Mutating a minibinder against the hydrogenase assembly protein HypC

The binder covered a largely hydrophobic surface of HypC, a hydrogenase assembly protein from Actinomycetes, made up of strands, neighbouring loops and one face of a helix. The 71-residue minibinder lay across it with its second and third helices. All structures and binding outcomes here were computed, and none was measured in an experiment.

Target sequence: MCLAIPGRITDRWVEPDGAIVAEIDFAGESRTAKLNFLPDLQVGDYVIVHAGFALTRVPADQVTQVMSAMQDAGVVDADGAIAHDARIGL

Starting binder: SNYIEMLKKLAEKYKDDPLGRAFTILAKIVIDAVEENADDDDDDDERIKLAEEFLEDMVKNFLEYIEKKKQ

The predicted pose of the binder on its target:
Amino acid sequence: MCLAIPGRITDRWVEPDGAIVAEIDFAGESRTAKLNFLPDLQVGDYVIVHAGFALTRVPADQVTQVMSAMQDAGVVDADGAIAHDARIGL
Amino acid sequence: SNYIEMLKKLAEKYKDDPLGRAFTILAKIVIDAVEENADDDDDDDERIKLAEEFLEDMVKNFLEYIEKKKQ
């Protein structure tokens, strides 16, 4: 189930086929995604990812608002990680 | 698109729900990105398709969440 948590880019590289790939941290869970739609994304930027692609940048103040609301909903715990209930796939 | 209007309606109806608040913010960000690039090149068409799929998934997941709360 997609939680729609914004991810923070932690690493970025270009693969031999020209793909721009990032390692992205989603509240403690790391995944890779392609940045080809927004090639100017850099380490430290926040993004919404779908189907293995970064779709759009999320301004840092919007990330704060989203994460606060997800904590209120019990999706993210007080430490900023995915909450236990969200992990068992409600 | 139909999913955008459904998301806006669900976000307003459930704005007092904490997950509804998070979805409202995220939906606005994605919808704004889609509208900003609506008439551009082929790469933007593929991005727009994926963004619409994302919004569709958000609607389905939110409806599932709401159904579970009714039980």
């Amino acid at each position: 189930m997609c939680l729609a948590i914004p991810g923070r880019i932690t690493d970025r590289w270009v693969e031999p086929d020209g793909a721009i790939v990032a390692e992205i941290d989603f509240a403690g869970e790391s995944r890779t995604a392609k940045l080809n739609f927004l090639p100017d994304l850099q380490v430290g930027d926040y993004v919404i990812v779908h189907a293995g692609f970064a779709l759009t940048r999320v301004p840092a103040d919007q990330v704060t608002q989203v994460m606060s609301a997800m904590q209120d909903a019990g999706v993210v715990d007080a430490d900023g990680a995915i909450a236990h209930d969200a992990r068992i796939g409600l | 698109s139909n999913y955008i209007e459904m998301l806006k309606k669900l976000a307003e109806k459930y704005k007092d729900d904490p997950l509804g608040r998070a979805f409202t913010i995220l939906a606005k960000i994605v919808i704004d990105a889609v509208e900003e690039n609506a008439d551009d090149d082929d790469d933007d068409d593929e991005r727009i398709k994926l963004a619409e799929e994302f919004l569709e998934d958000m609607v389905k997941n939110f409806l599932e969440y709401i159904e579970k709360k009714k039980q």

At the start, the binder's second helix ran along the target helix from Gln62 to Ala73 and reached target Ile48. Its third helix covered target Phe37, His50, Phe53 and Leu55. Each step mutated the running best, initially the starting binder, and was compared with it.

Step 1. Ile29→Leu + Asn61→Met. Binder Ile29 had rested against target Val58 and Gln62, while Asn61 hydrogen-bonded to the backbone of target Cys2. The modelled interface improved, and this design became the running best. Leu29 met target Ile48, Val58 and Pro59, whereas Met61 only grazed the target's N-terminal residues. Binder Glu53 also gained a hydrogen bond to target His50. Leucine branches farther from the backbone than isoleucine and may have fitted this nonpolar patch better, though neither mutation was tested alone.

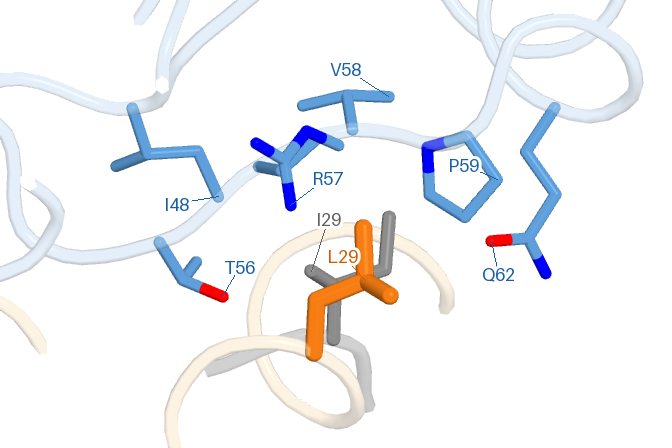
Ile29→Leu near target Ile48, Val58, Pro59 and Gln62, with the old side chain gray, the new one orange and target residues blue. Only one of the repeated predictions is pictured each time, with dashes for its possible hydrogen bonds; the description keeps to bonds found in a majority of the models.

Step 2. Ile25→Gly + Ala33→Phe + Arg47→Phe. Binder Ile25 had contacted target Gln62 and Val66, and Ala33 had brushed target Thr56. Arg47 lay against target Phe37 and Leu55, hydrogen-bonding to the latter's backbone. The variant came out behind in the prediction. Phe33 reached target Leu38, Leu55 and Thr56, but Phe47 could not make arginine's hydrogen bond, and Gly25 offered only a backbone bond to target Gln62. Lost packing and glycine's weak helix preference may have outweighed the added rings.

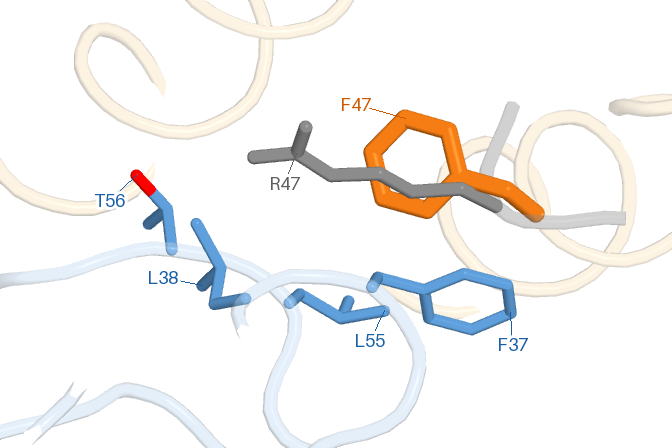
Arg47→Phe beside target Phe37, Leu38, Leu55 and Thr56.

Step 3. Leu29→Ile + Glu53→Met + Tyr65→Ser. Binder Leu29 had occupied the patch at target Ile48, Val58 and Pro59, Glu53 had bonded to target His50, and Tyr65 had skimmed target Ala73. Computed binding went down. Ile29 retained only target Ile48, Met53 hardly reached the histidine, and Ser65 made no lasting contact. The thinner packing at position 29 was a plausible cause, consistent with step 1.

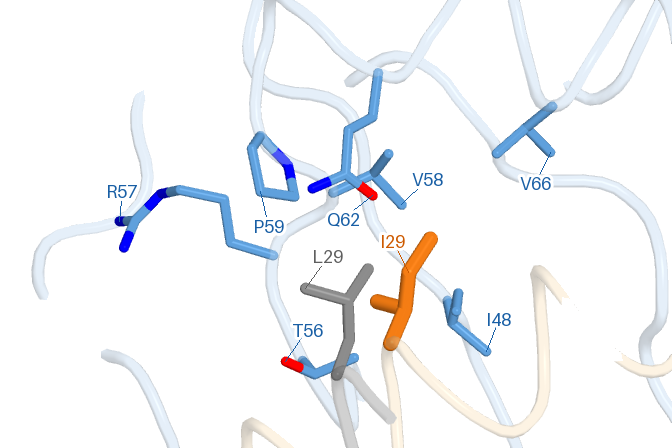
Leu29→Ile among target Ile48, Val58, Pro59 and Gln62.

Step 4. Ala38→Glu + Glu53→Asp. Binder Ala38 sat in a loop clear of the target, and Glu53 was paired with target His50. Predicted binding stayed about the same, so the running best was kept. Glu38 remained outside the interface, while Asp53 preserved the hydrogen bond. The shorter acid apparently served the histidine just as well.

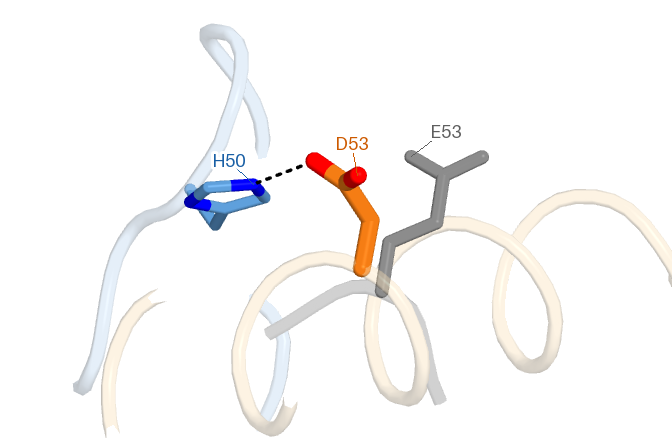
Glu53→Asp next to target His50.

Step 5. Asp44→Asn + Glu53→Thr. Binder Asp44 had no regular partner on the target, whereas Glu53 both touched and hydrogen-bonded to target His50. The prediction showed little difference, and neither mutation was retained. Asn44 stayed clear of the target, and Thr53 still bonded to the histidine, suggesting that a negative charge was unnecessary there.

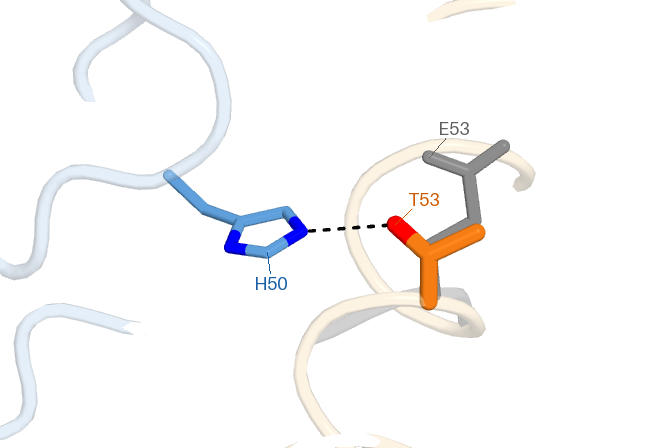
Glu53→Thr alongside target His50.

Step 6. Phe23→Ile + Leu26→Phe. Binder Phe23 had lightly touched target Met70, and Leu26 sat against target Ile48 and Val66. The pair was predicted to weaken binding. Ile23 lost touch with the target, while Phe26 added contacts with target Ala4, Ile5 and Pro6. However, binder Phe54 left target Ala4, and Glu53 lost its hydrogen bond. The larger ring may have crowded the neighbouring helix.

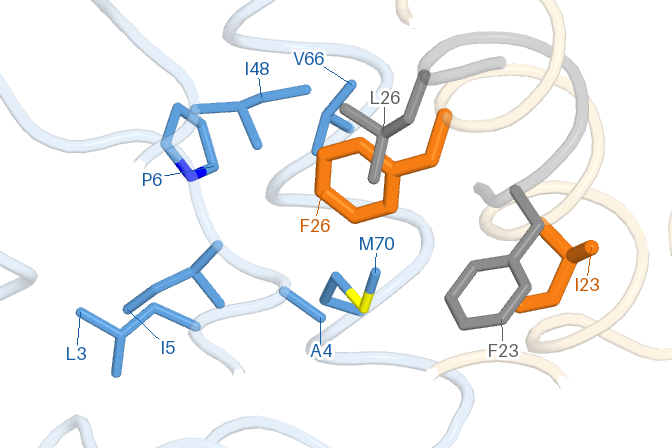
Phe23→Ile + Leu26→Phe near target Ala4, Pro6, Ile48, Val66 and Met70.

Step 7. Leu26→Phe + Arg47→His + Glu64→Tyr. Binder Leu26 had contacted target Ile48 and Val66, Arg47 had engaged target Phe37 and Leu55, and Glu64 had been free. The modelled interface deteriorated. His47 kept arginine's contacts, including the backbone hydrogen bond, and Tyr64 bonded to target Asp85. Phe26 again spread toward the target's N-terminus, and binder Phe54 again lost target Ala4. The repetition pointed to bulk at position 26, without proving it responsible.

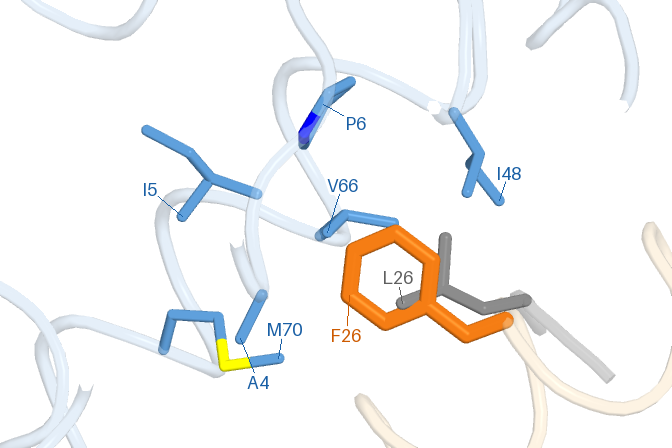
Leu26→Phe surrounded by target Ala4, Ile5, Pro6, Ile48, Val66 and Met70.

Step 8. Arg21→Ile + Leu29→Gln. Binder Arg21 had formed a salt bridge with target Asp72, and Leu29 had covered target Ile48, Val58 and Pro59. Computed binding was essentially unchanged, and the running best stood. Ile21 made no persistent contact, so the salt bridge seemed dispensable. Gln29 kept target Val58 and hydrogen-bonded to target Gln62, perhaps compensating for its reduced nonpolar packing.

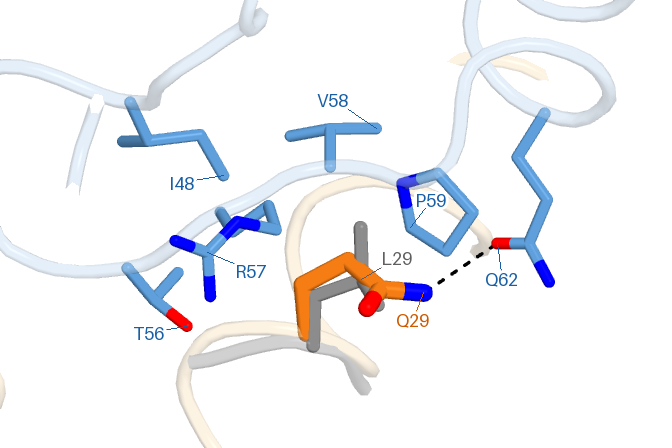
Leu29→Gln by target Ile48, Val58, Pro59 and Gln62.

Step 9. Leu26→Ile + Leu50→Gln + Lys68→Asn. Binder Leu26 had met target Ile48 and Val66, Leu50 had lain against target Phe37, His50 and Phe53, and Lys68 had no partner. The variant came out level in the prediction and was set aside. Ile26 held leucine's contacts and added target Ala4, Gln50 stayed against both target phenylalanines, and Asn68 remained free. Similar side-chain size probably made the interface substitutions tolerable.

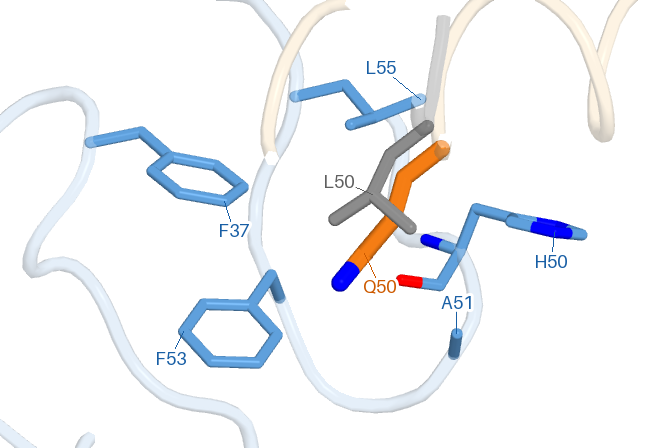
Leu50→Gln facing target Phe37, His50 and Phe53.

Step 10. Pro18→Leu + Arg47→Thr. Binder Pro18 had nestled against target Ala69, Asp72 and Ala73, while Arg47 spanned target Phe37 and Leu55. This design was expected to be a weaker binder. Leu18 kept only target Asp72, and Thr47 only target Phe37. Threonine was probably too short to reach the backbone of target Leu55, but both ends of the interface had loosened, so either mutation could have contributed.

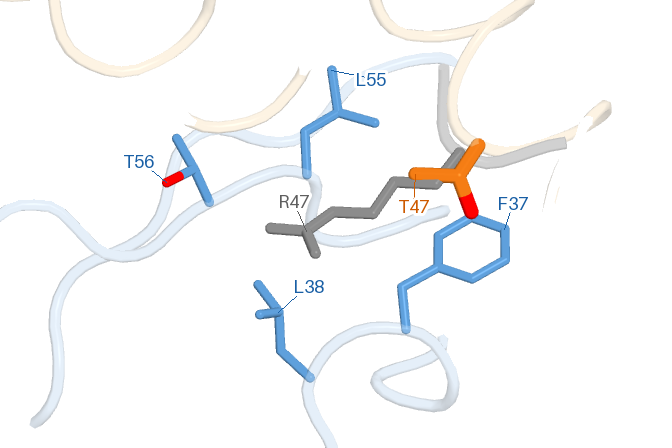
Arg47→Thr near target Phe37 and Leu55.

Step 11. Leu29→Gly + Arg47→Phe + Phe54→Arg. Binder Leu29 had contacted target Ile48, Val58 and Pro59, Arg47 had bonded to the backbone of target Leu55, and Phe54 had sat among target Ala4, Ile48, His50 and Leu55. Computed binding fell sharply. Gly29 vacated its patch, and Phe47 lacked the hydrogen bond. Arg54 bonded to the backbone of target Leu3 but brought a charge into largely nonpolar surroundings. Stripping one hydrophobic site while charging another was probably costly.

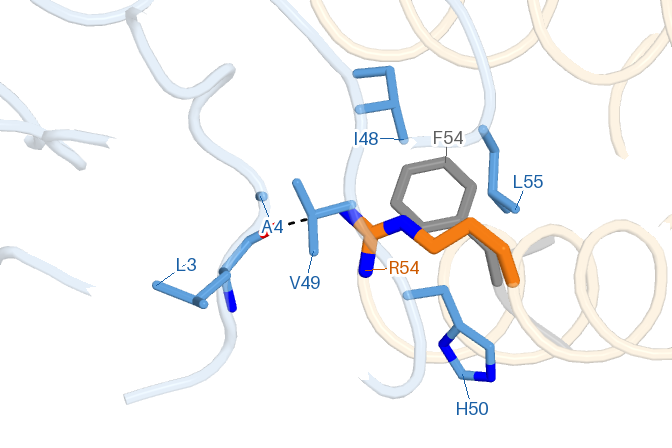
Phe54→Arg amid target Leu3, Ala4, Ile48, His50 and Leu55.

Step 12. Leu19→Phe + Leu26→Tyr + Leu50→Pro. Binder Leu19 had touched target Ala73, Leu26 had touched target Ile48 and Val66, and Leu50 had covered target Phe37, His50 and Phe53. The variant finished far behind in the prediction. Phe19 added target Val75, and Tyr26 hydrogen-bonded to the backbone of target Ala4 and Ile5. Pro50, though, lost both target phenylalanines. Proline lacks the backbone hydrogen a helix needs, so distortion of the third helix likely compounded any crowding at position 26.

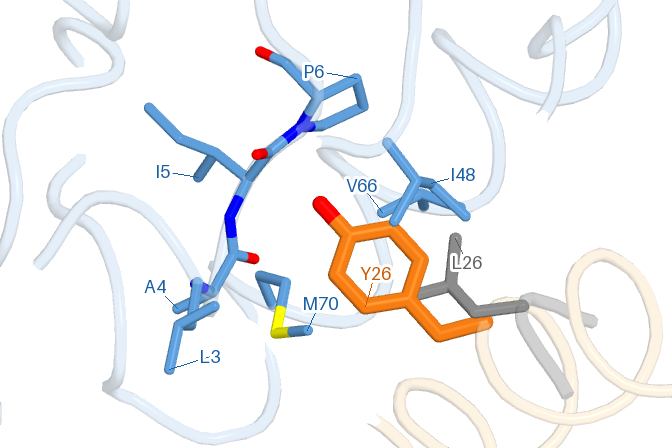
Leu26→Tyr beside target Ala4, Ile5, Pro6, Ile48 and Val66.

Step 13. Lys9→Arg + Ala33→Met + Ala51→Gly. Binder Lys9 lay away from the target in the first helix, while Ala33 and Ala51 had only brushed target Thr56 and Leu55, respectively. The combination was predicted to strengthen binding and became the running best. Arg9 stayed free, Met33 grazed target Leu55 and Thr56, and Gly51 remained marginal. Binder Met61 gained target Ile88, while Phe54 lost target Leu55. These small shifts did not clearly explain the gain.

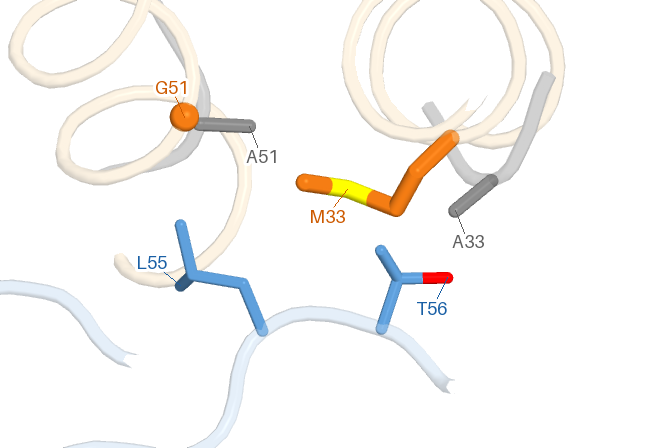
Ala33→Met + Ala51→Gly near target Leu55 and Thr56.

Step 14. Ile25→Val + Val30→Glu. Binder Ile25 had lain along target Gln62, Gln65 and Val66, and Val30 against target Ile48. The modelled interface deteriorated severely. Val25 lost target Gln65, while Glu30 touched target Leu55 and hydrogen-bonded to target Thr56. Neither Glu30 nor binder Leu29 now contacted target Ile48. Placing a carboxylate beside this hydrophobic centre was the likelier problem, although the mutations were not separated.

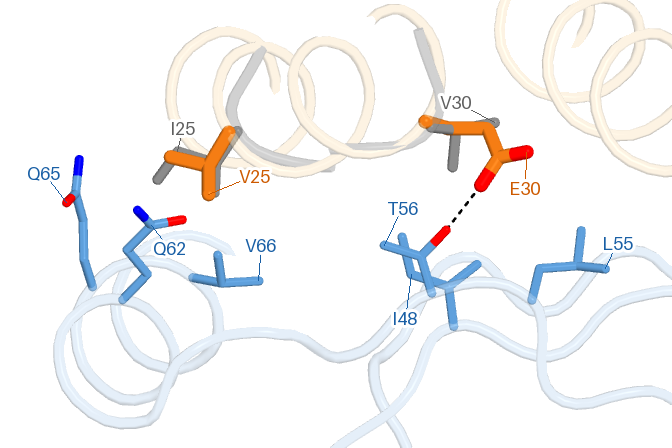
Ile25→Val + Val30→Glu with target Ile48, Leu55, Thr56, Gln62, Gln65 and Val66.

Step 15. Phe23→Tyr + Glu53→Leu + Phe54→Trp. Binder Phe23 had contacted target Ala4, Glu53 had bonded to target His50, and Phe54 had met target Cys2, Ile48 and His50. Predicted binding held roughly steady, and the mutations were dropped. Tyr23 and Leu53 made only glancing contacts, while Trp54 stayed against target Ile48 and His50. Position 54 apparently had room for a larger ring, and the hydrogen bond from position 53 seemed optional.

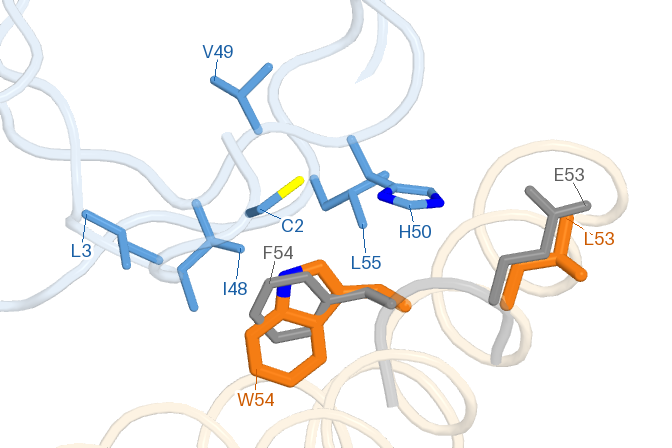
Glu53→Leu + Phe54→Trp beside target Cys2, Ile48 and His50.

Step 16. Asp43→Ile + Glu53→Asp + Asp57→Ser. Binder Asp43 had skimmed target Phe37, Glu53 had paired with target His50, and Asp57 had touched target Cys2. Computed binding showed no clear change, leaving the running best in place. Ile43 had no stable partner, and Asp53 and Ser57 merely brushed the histidine. These acidic positions probably contributed little.

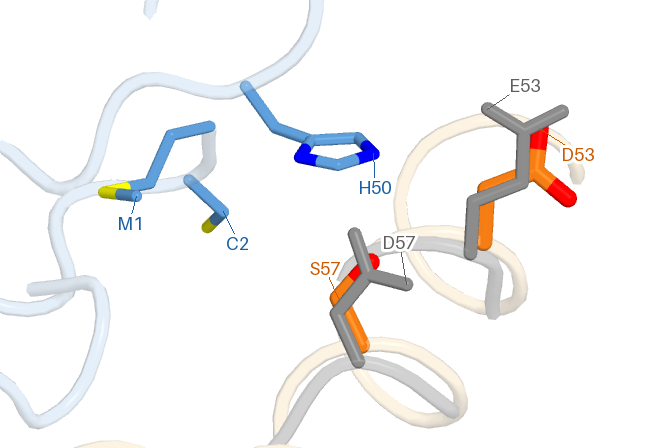
Glu53→Asp + Asp57→Ser near target Cys2 and His50.

The best design overall came from step 13 and carried Lys9→Arg + Ile29→Leu + Ala33→Met + Ala51→Gly + Asn61→Met. It came out far ahead of the starting binder in the prediction, with a confidently modelled interface.

Final binder: SNYIEMLKRLAEKYKDDPLGRAFTILAKLVIDMVEENADDDDDDDERIKLGEEFLEDMVKMFLEYIEKKKQ

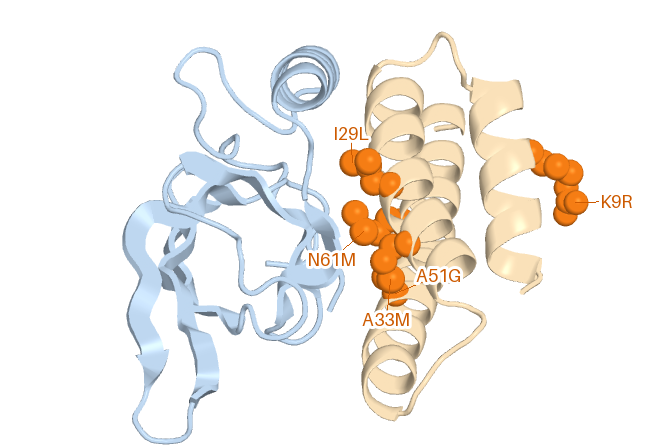
The whole final complex, with the target pale blue, the binder pale orange and side chains that differ from the start as orange spheres.

The predictions favor a binder that covers target Ile48 and its nonpolar neighbours, using binder positions 26, 29, 30 and 54. They favor leucine or isoleucine at 26, leucine at 29 with glutamine tolerated, valine at 30, and phenylalanine or tryptophan at 54. Around that centre, they favor keeping binder Pro18 and Ile25 against the target helix, leucine or glutamine at 50 against target Phe37 and Phe53, and Arg47 reaching the backbone of target Leu55. Binder positions 21, 53 and 57 appear more forgiving. Met33, Gly51, Met61 and Arg9 belong to the favored binder, but their individual value is unknown.

Because mutations always came in groups, the cautions are inferences too. The predictions argue against aromatic rings at binder position 26, charges at 30 or 54, glycine at 25 or 29, and proline at 50. Extra contacts elsewhere did not rescue designs that disturbed this close hydrophobic fit.